The starting design is a helical minibinder of 67 residues. It lays its third helix across the target, precorrin-2 C(20)-methyltransferase from Carboxylicivirga. Its second helix rests on a patch containing two methionines, and its fourth faces lysines and an arginine.

Target sequence: MKQTIYGVALGPGDPELITIKALKSLQQADVIYYPETTNEKGMKSSMAMRVLGSLEIDETKFRPVSVAMKYDRSEVNETYSQLAAKCIQHAEAGEMVAVVSEGDIAFYSTFAYLIDDFKKAGVNYEMIPGVPAFILGGSLGLEPICKQTDKVLVVPEVKSEIQLGEYVSANETVVIMKVSKLKDWIAGFLQKHQLDFFYGEYMGTDKQFTTRDVSVLTERRIPYFSIIIIRNEELIKLTNS

Starting binder: SLEDFLREYEENDFSDEEFFNWLEEVIDYLYEELGVSEDDLAELLEAYENGADKEDIVDMIRDIADR

This is the structural model for those sequences.
Amino acid sequence: MKQTIYGVALGPGDPELITIKALKSLQQADVIYYPETTNEKGMKSSMAMRVLGSLEIDETKFRPVSVAMKYDRSEVNETYSQLAAKCIQHAEAGEMVAVVSEGDIAFYSTFAYLIDDFKKAGVNYEMIPGVPAFILGGSLGLEPICKQTDKVLVVPEVKSEIQLGEYVSANETVVIMKVSKLKDWIAGFLQKHQLDFFYGEYMGTDKQFTTRDVSVLTERRIPYFSIIIIRNEELIKLTNS
Amino acid sequence: SLEDFLREYEENDFSDEEFFNWLEEVIDYLYEELGVSEDDLAELLEAYENGADKEDIVDMIRDIADR
């Protein structure tokens, strides 16, 4: 009898933000696949392992999914196709297999790369949700992300001040997942329009930094792992001047 | 030196392959010559894999070197 394959979310970085269901599933799993980035010199990195390593889980279950750091990313598809095949083999053998992801399993997760293969093979899979980083940002900001009637737009990036103005004019809350590309103008935009915001980088980790002070953004290098939550509750139309 | 690596980047219009090869040499230099921790260097690996562009990676290198 085929077992179910489990996609399991680890939350945003703080191990205490894992769900009880995720933790129990990892403790029951026979095999746990986690993403790991490697380079040609054998250096390894895994944000997922930092969470897994702090949990009460039998470490003999852990299996890295090594994604090599490469200029040509065409091999990423092959890596995930091979992972899907391994997960299917485990399930067909009656083993409970888990594939973990940071944040939430349905929200910008590489688990999405496996789903088509699972469907084609006719295997059952389940997805255990988690806390994405911007939700942690709302809590760290000590203010609501949204109120009852607000629209929330979450975007991976913003290409221009004009585009951001359009987003903020139409949505009470705009969440931007990659702030580093806005570093040259975001502070000026926020200051010019007097917009409330919350900025966070490396949230949930020991490198966490957060601020609501626009002057801090002007002077700070903004890393790749950064998020900003912008509020325009009155939906004031912004002009690009 | 790190300054030589950064100058090389700034004076050239690297292709994706040239940047990757350059980045591997920079990581090796930071680790072996400057003694940068593996944990700090892991940030570069994770950012690169998550799709950070060249400018983001170079900025991170500067930040890591300033630690």
């Amino acid at each position: 009898m085929k077992q179910t394959i489990y996609g399991v979310a680890l939350g945003p970085g703080d191990p205490e933000l894992i769900t009880i269901k995720a933790l129990k599933s990892l403790q029951q799993a026979d095999v746990i696949y986690y993403p790991e980035t490697t380079n040609e010199k054998g250096m390894k990195s895994s944000m997922a392992m930092r969470v897994l390593g702090s949990l009460e889980i039998d470490e003999t279950k852990f299996r890295p999914v090594s994604v090599a750091m490469k200029y040509d990313r065409s091999e990423v598809n092959e890596t995930y196709s091979q992972l899907a095949a391994k997960c299917i083999q485990h399930a067909e053998a009656g083993e409970m297999v888990a594939v973990v992801s940071e944040g939430d399993i349905a929200f910008y997760s590489t688990f999405a790369y496996l789903i088509d293969d699972f469907k084609k093979a006719g295997v059952n899979y389940e997805m255990i949700p988690g806390v994405p980083a911007f939700i942690l940002g709302g809590s760290l900001g000590l203010e609501p992300i949204c109120k009852q009637t607000d629209k929330v737009l979450v975007v991976p990036e913003v290409k221009s001040e004009i585009q951001l103005g359009e987003y903020v004019s139409a949505n009470e809350t705009v969440v931007i997942m990659k702030v580093s590309k806005l570093k040259d103008w975001i502070a000026g935009f926020l200051q010019k329009h007097q917009l409330d915001f919350f900025y966070g980088e490396y949230m949930g980790t020991d490198k966490q930094f957060t601020t609501r002070d626009v002057s801090v953004l002007t002077e700070r290098r903004i890393p790749y792992f950064s998020i900003i939550i912008i509020r325009n509750e009155e939906l004031i139309k912004l002009t690009n001047s | 030196s790190l300054e030589d690596f950064l100058r090389e980047y700034e004076e050239n219009d690297f292709s994706d392959e040239e940047f990757f090869n350059w980045l591997e040499e920079v990581i090796d230099y930071l680790y072996e010559e400057l003694g940068v921790s593996e944990d700090d260097l892991a940030e570069l690996l994770e950012a690169y894999e998550n799709g950070a562009d060249k400018e983001d990676i170079v900025d991170m290198i500067r930040d890591i070197a300033d630690r």

All structures and binding outcomes here come from prediction, and none has been measured. Each round swaps binder residues in the working design, the best so far, and is judged against it.

## Round 1

Problem: Ala42 touches target Ser45, Leu45 nestles among target Thr37, Met43 and Met69, and Ala47 meets target Tyr224 and Phe225. What follows from Ala42 to Ser, Leu45 to Ala and Ala47 to Asp?

Solution: The modelled interaction gets far weaker, and the swaps are dropped. The binder can no longer be placed reliably. Shrinking leucine and putting a charge beside aromatic rings are both plausible causes.

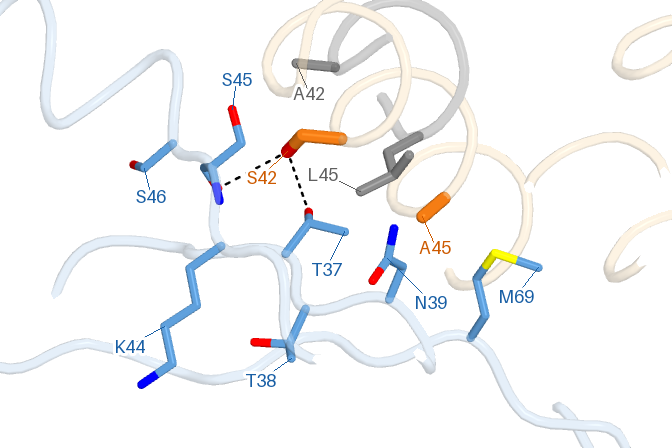
Leu45 to Ala and Ala42 to Ser, with old side chains gray, new ones orange, and target residues including Thr37, Ser45 and Met69 blue. In every panel, a dashed line is a polar contact in that particular model; the discussion ignores those that don't recur across predictions.

## Round 2

Problem: Asn50 lies against target Tyr224, with a backbone hydrogen bond. What does Asn50 to Glu do?

Solution: The design is predicted to bind more tightly, so Glu50 stays. It touches and hydrogen-bonds to the same tyrosine, perhaps helped by its longer reach.

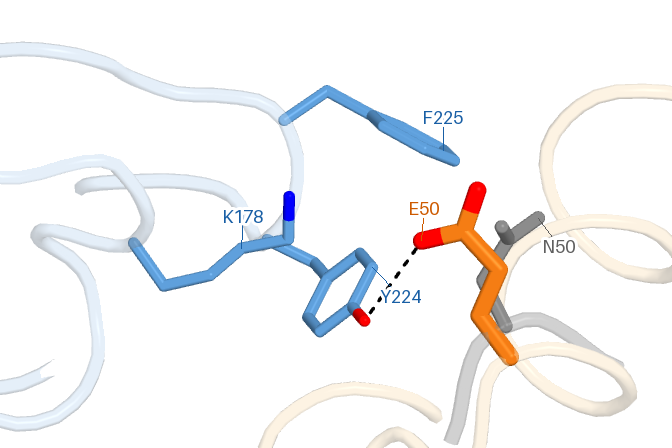
Asn50 to Glu beside target Tyr224 and Phe225.

## Round 3

Problem: Asp56 hydrogen-bonds to target Ser180 and touches Tyr224. How does Asp56 to Glu fare?

Solution: Predicted binding is about the same, and Asp56 remains. Glutamate adds a salt bridge to target Lys181, a gain its extra flexibility may offset.

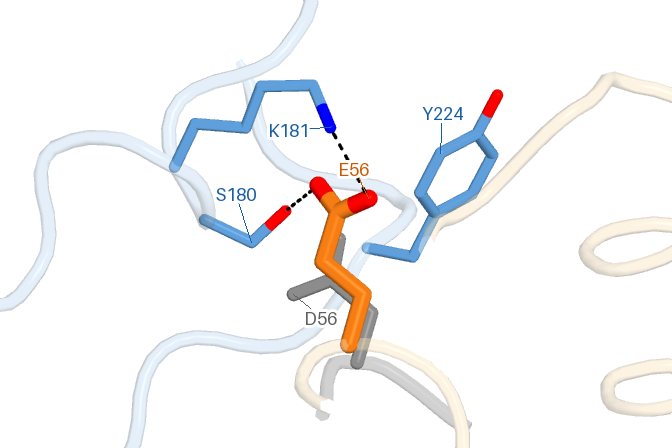
Asp56 to Glu near target Ser180, Lys181 and Tyr224.

## Round 4

Problem: Phe20 covers target Met69, Lys70 and Tyr71, Leu45 touches target Met43 and Met69, and Glu49 meets target Thr37 and Val67. What about Phe20 to His, Leu45 to Gln and Glu49 to Ala?

Solution: The modelled interaction hardly changes, and none is kept. His20 hydrogen-bonds to target Glu40 and Gln45 to target Ser45, possibly balancing the packing lost at all three positions.

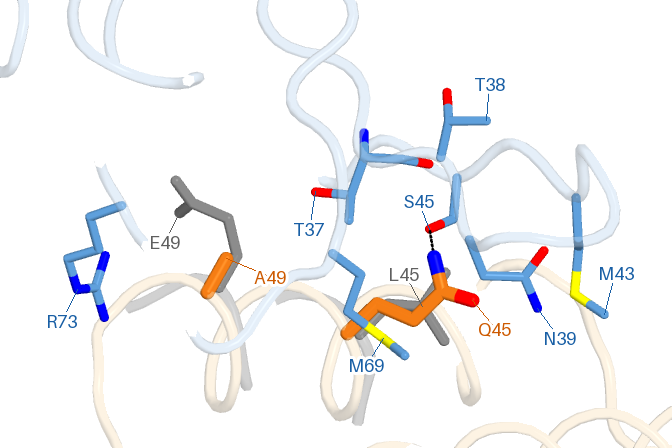
Leu45 to Gln and Glu49 to Ala near target Thr37, Ser45 and Arg73.

## Round 5

Problem: Glu24 hydrogen-bonds to target Asn39 and the backbone of Glu40, close to that residue's negative charge. What happens with Glu24 to Phe?

Solution: The design is predicted to bind more weakly, so Glu24 stays. The ring touches both residues but cannot make those hydrogen bonds, which apparently outweigh the repulsion.

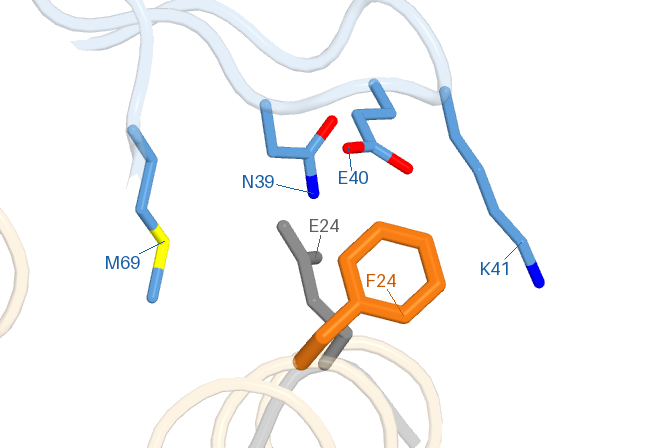
Glu24 to Phe beside target Asn39 and Glu40.

## Round 6

Problem: Leu23 rests on target Met69, and Asp40 pairs with target Lys207. What comes of Leu23 to Lys and Asp40 to Glu?

Solution: The modelled interaction gets weaker, and both are discarded. Lys23 brings a charge to the nonpolar methionine, while binder Glu40 loses the salt bridge. Either could be responsible.

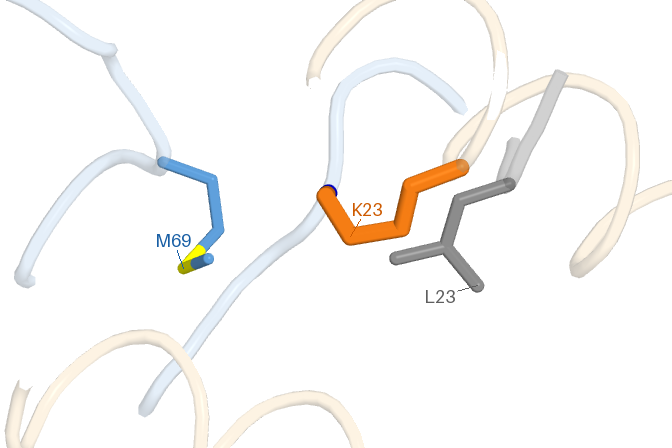
Leu23 to Lys beside target Met69.

## Round 7

Problem: Glu17 touches target Tyr71, Glu46 target Met47, Tyr48 target Met69 and Lys70, and Glu49 target Thr37. How do Glu17 to Val, Glu46 to Tyr, Tyr48 to Leu and Glu49 to Asp combine?

Solution: Predicted binding holds roughly level, and the working design stands. Tyr46 hydrogen-bonds to target Glu102, replacing a like-charge encounter. That may compensate for Val17 and Asp49 largely disengaging and Leu48 keeping only target Met69.

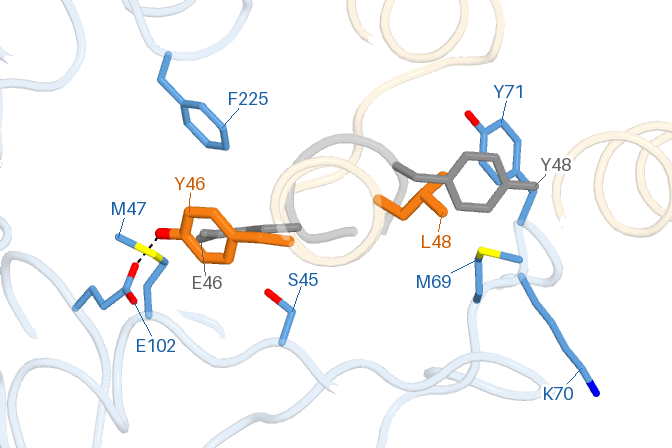
Glu46 to Tyr and Tyr48 to Leu near target Met47, Met69 and Glu102.

## Round 8

Problem: Glu43 bonds to target Tyr202 and Lys207, Ala47 touches target Tyr224 and Phe225, and Asp59 pairs with target Lys183. What do Glu43 to Met, Ala47 to Thr and Asp59 to Val bring?

Solution: This variant is predicted to bind more weakly and is set aside. Binder Met43 and Val59 find nonpolar contacts, but these probably fail to repay the lost salt bridges and hydrogen bond. Thr47 also loses target Phe225.

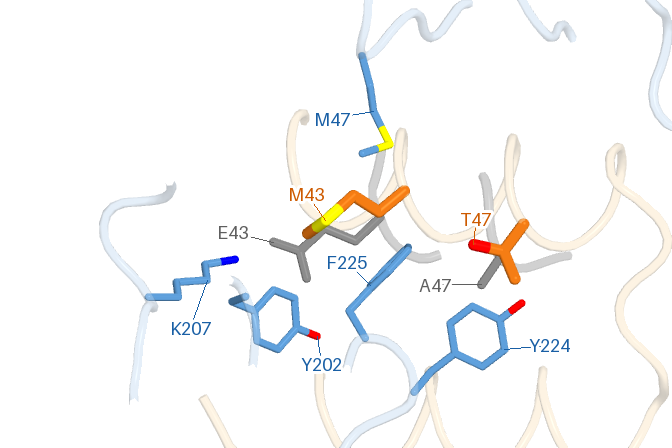
Glu43 to Met and Ala47 to Thr near target Tyr202, Lys207 and Tyr224.

## Round 9

Problem: Ile27 touches target Met43 and Met69, and Ala42 target Ser45. Asp28 and Asp59 pair with target Lys41 and Lys183, respectively. What follows Ile27 to Val, Asp28 to Glu, Ala42 to Pro and Asp59 to Tyr?

Solution: The modelled interaction weakens, and nothing carries forward. Glu28 and Pro42 keep their partners, but Val27 loses both methionines, and Tyr59 trades its salt bridge for packing and a hydrogen bond to target Ile222's backbone. These losses may matter, as may proline's strain on a helix.

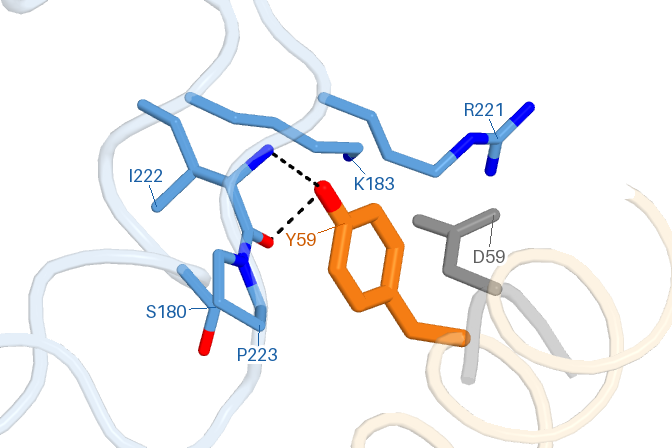
Asp59 to Tyr near target Lys183, Ile222 and Pro223.

## Round 10

Problem: Asp39 only grazes target Arg50, while Glu43 bonds to target Tyr202 and Lys207. How do Asp39 to Glu and Glu43 to Asp fare?

Solution: The design is predicted to bind more tightly, and both are kept. Each forms a salt bridge with target Arg50, and Asp43 still reaches target Lys207. Engaging the arginine seems to outweigh losing the tyrosine.

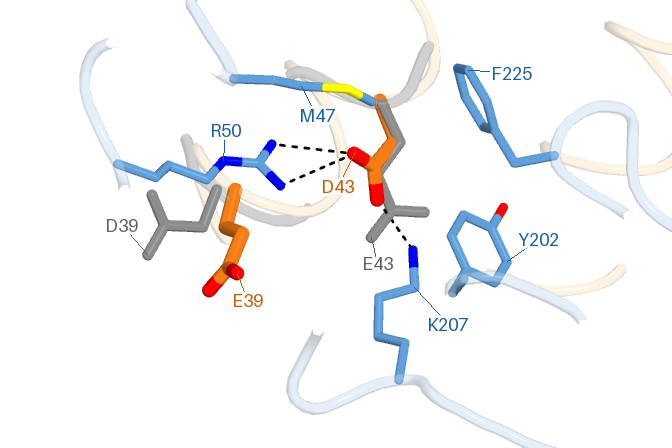
Glu43 to Asp and Asp39 to Glu near target Arg50, Tyr202 and Lys207.

## Round 11

Problem: Tyr48 lies on target Met69 and Lys70, with its backbone bonded to target Arg73. What does Tyr48 to Lys do?

Solution: The modelled interaction gets weaker, so Tyr48 remains. Lysine touches only the methionine, and binder Glu17 and Phe20 lose target Tyr71. A positive charge probably suits this partly nonpolar, partly basic patch poorly.

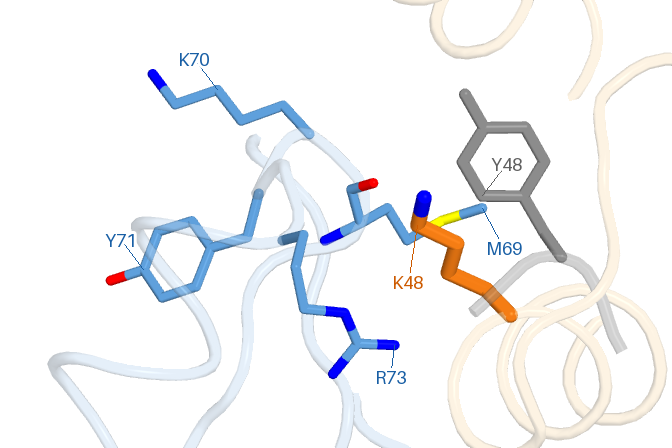
Tyr48 to Lys among target Met69, Lys70, Tyr71 and Arg73.

## Round 12

Problem: Glu50 hydrogen-bonds to target Tyr224 and Asp56 to target Ser180, while Glu55 brushes target Lys183. What about Glu50 to Phe, Glu55 to Asn and Asp56 to Glu?

Solution: Weaker binding is predicted, and the swaps are dropped. Phe50 meets target Tyr224 and Phe225 with only a backbone hydrogen bond, Asn55 has no lasting partner, and Glu56 again reaches target Lys181. Since Glu56 alone changes little, the other two are likelier causes.

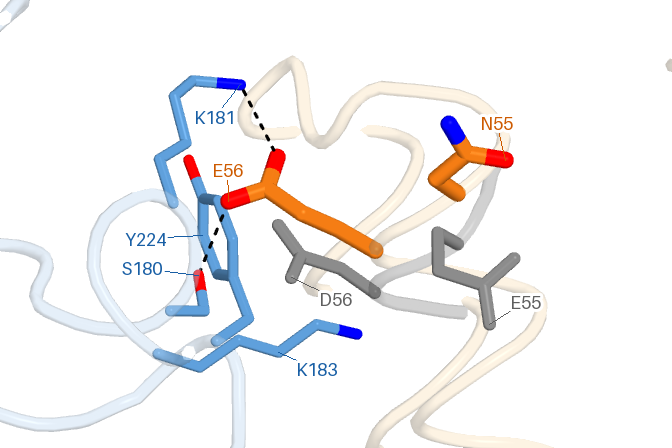
Asp56 to Glu and Glu55 to Asn near target Ser180, Lys181 and Lys183.

## Round 13

Problem: Leu34 has no stable target contact. Asp43 pairs with target Arg50 and Lys207, Glu46 hydrogen-bonds to target Ser45, and Asp63 pairs with target Arg221. What results from Leu34 to Met, Asp43 to Glu, Glu46 to Asp and Asp63 to Phe?

Solution: The modelled interaction gets stronger, and all four join the working design. Glu43 regains target Tyr202, while Asp46 takes over the bridge to target Arg50. Phe63 gives up a salt bridge but spreads across target Tyr202, Arg221 and Pro223, and Met34 stays uninvolved. The rearranged acids and added packing may both contribute.

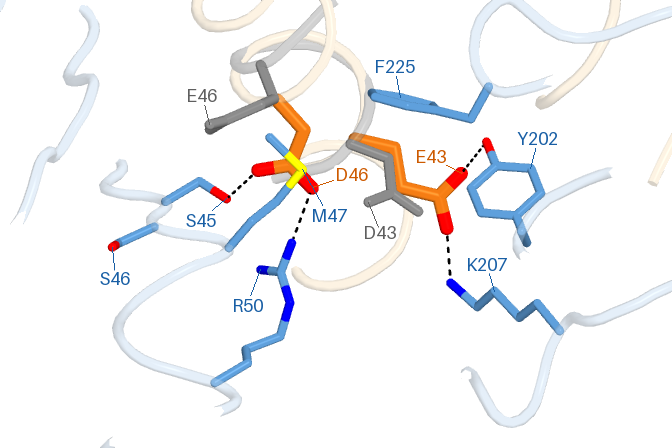
Glu46 to Asp and Asp43 to Glu near target Ser45, Arg50 and Tyr202.

## Round 14

Problem: Tyr48 contacts target Met69, Lys70 and Arg73, and Glu50 target Met47, Tyr224 and Phe225. Lys54 lacks a regular partner, and Arg62 adjoins the like-charged target Arg221. How do Tyr48 to Glu, Glu50 to Pro, Lys54 to Glu and Arg62 to Met fare?

Solution: The design is predicted to bind far more weakly and is discarded. Glu48 touches only target Thr37, and Pro50 only target Tyr224. Glu54 stays free, and Met62 rests on the arginine. Lost packing and a helix disturbed by proline are plausible reasons.

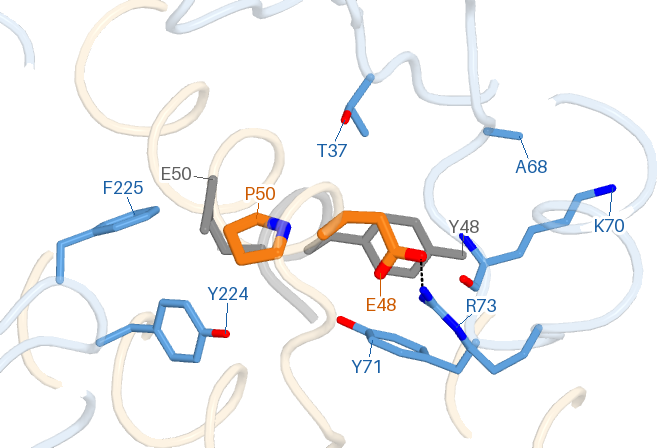
Tyr48 to Glu and Glu50 to Pro near target Thr37, Arg73 and Tyr224.

## Round 15

Problem: Phe20 covers target Met69, Lys70 and Tyr71, Ala42's backbone bonds to target Ser45, and Glu49 now touches target Pro35. What comes of Phe20 to Tyr, Ala42 to Leu and Glu49 to Gly?

Solution: The design is predicted to bind more tightly, and all three stay. Tyr20 keeps the same partners, Leu42 settles against target Met43 and Ser45, and Gly49 skims target Thr37. Leucine's added packing may help, though its share cannot be separated.

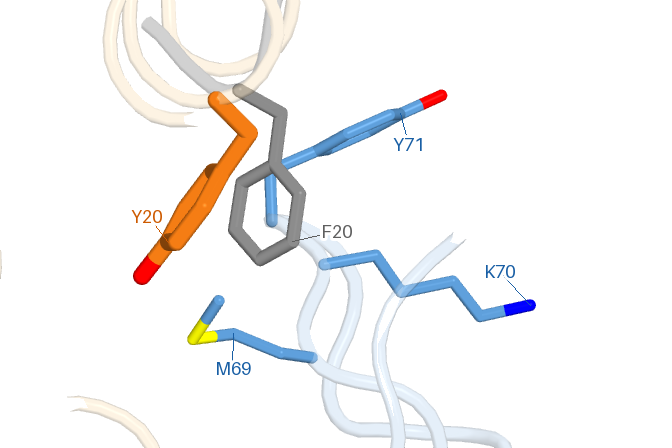
Phe20 to Tyr beside target Met69, Lys70 and Tyr71.

## What the predictions favor

The round 15 design is the best overall, predicted to bind far more tightly than the start. It carries Tyr20, Met34, Glu39, Leu42, Asp46, Gly49, Glu50 and Phe63.

Final binder: SLEDFLREYEENDFSDEEFYNWLEEVIDYLYEEMGVSEEDLLELLDAYGEGADKEDIVDMIRFIADR

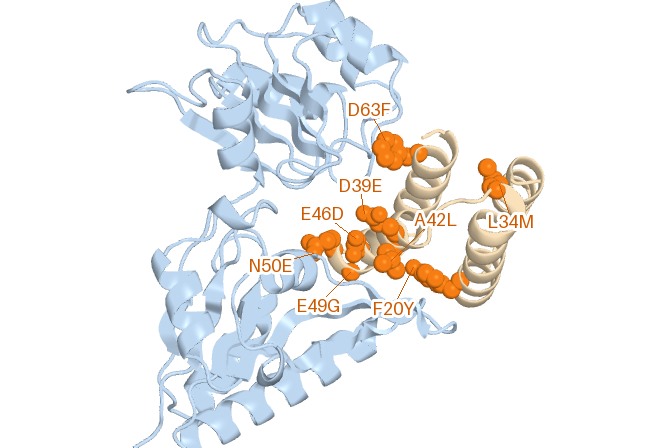
The final complex, with the target pale blue, the binder pale orange and changed side chains as orange spheres.

The predictions favor uncharged packing around target Met43 and Met69, supplied by a ring at binder position 20, leucines at 23, 42 and 45, and Tyr48. Binder Ala47 and Glu50 suit target Tyr224 and Phe225, and Phe63 extends the packing to target Tyr202 and Pro223.

Around this core they favor acids. Binder Glu24 hydrogen-bonds to target Asn39, Asp40 and Glu43 pair with target Lys207, Asp46 with target Arg50, and the fourth helix's acids with target Lys181 and Lys183.

Single swaps argue against phenylalanine at 24 and lysine at 48. Grouped swaps suggest, less firmly, avoiding alanine at 45, charge at 23 or 47, glutamate at 48, proline in the third helix, and loss of the acids at 43 and 59.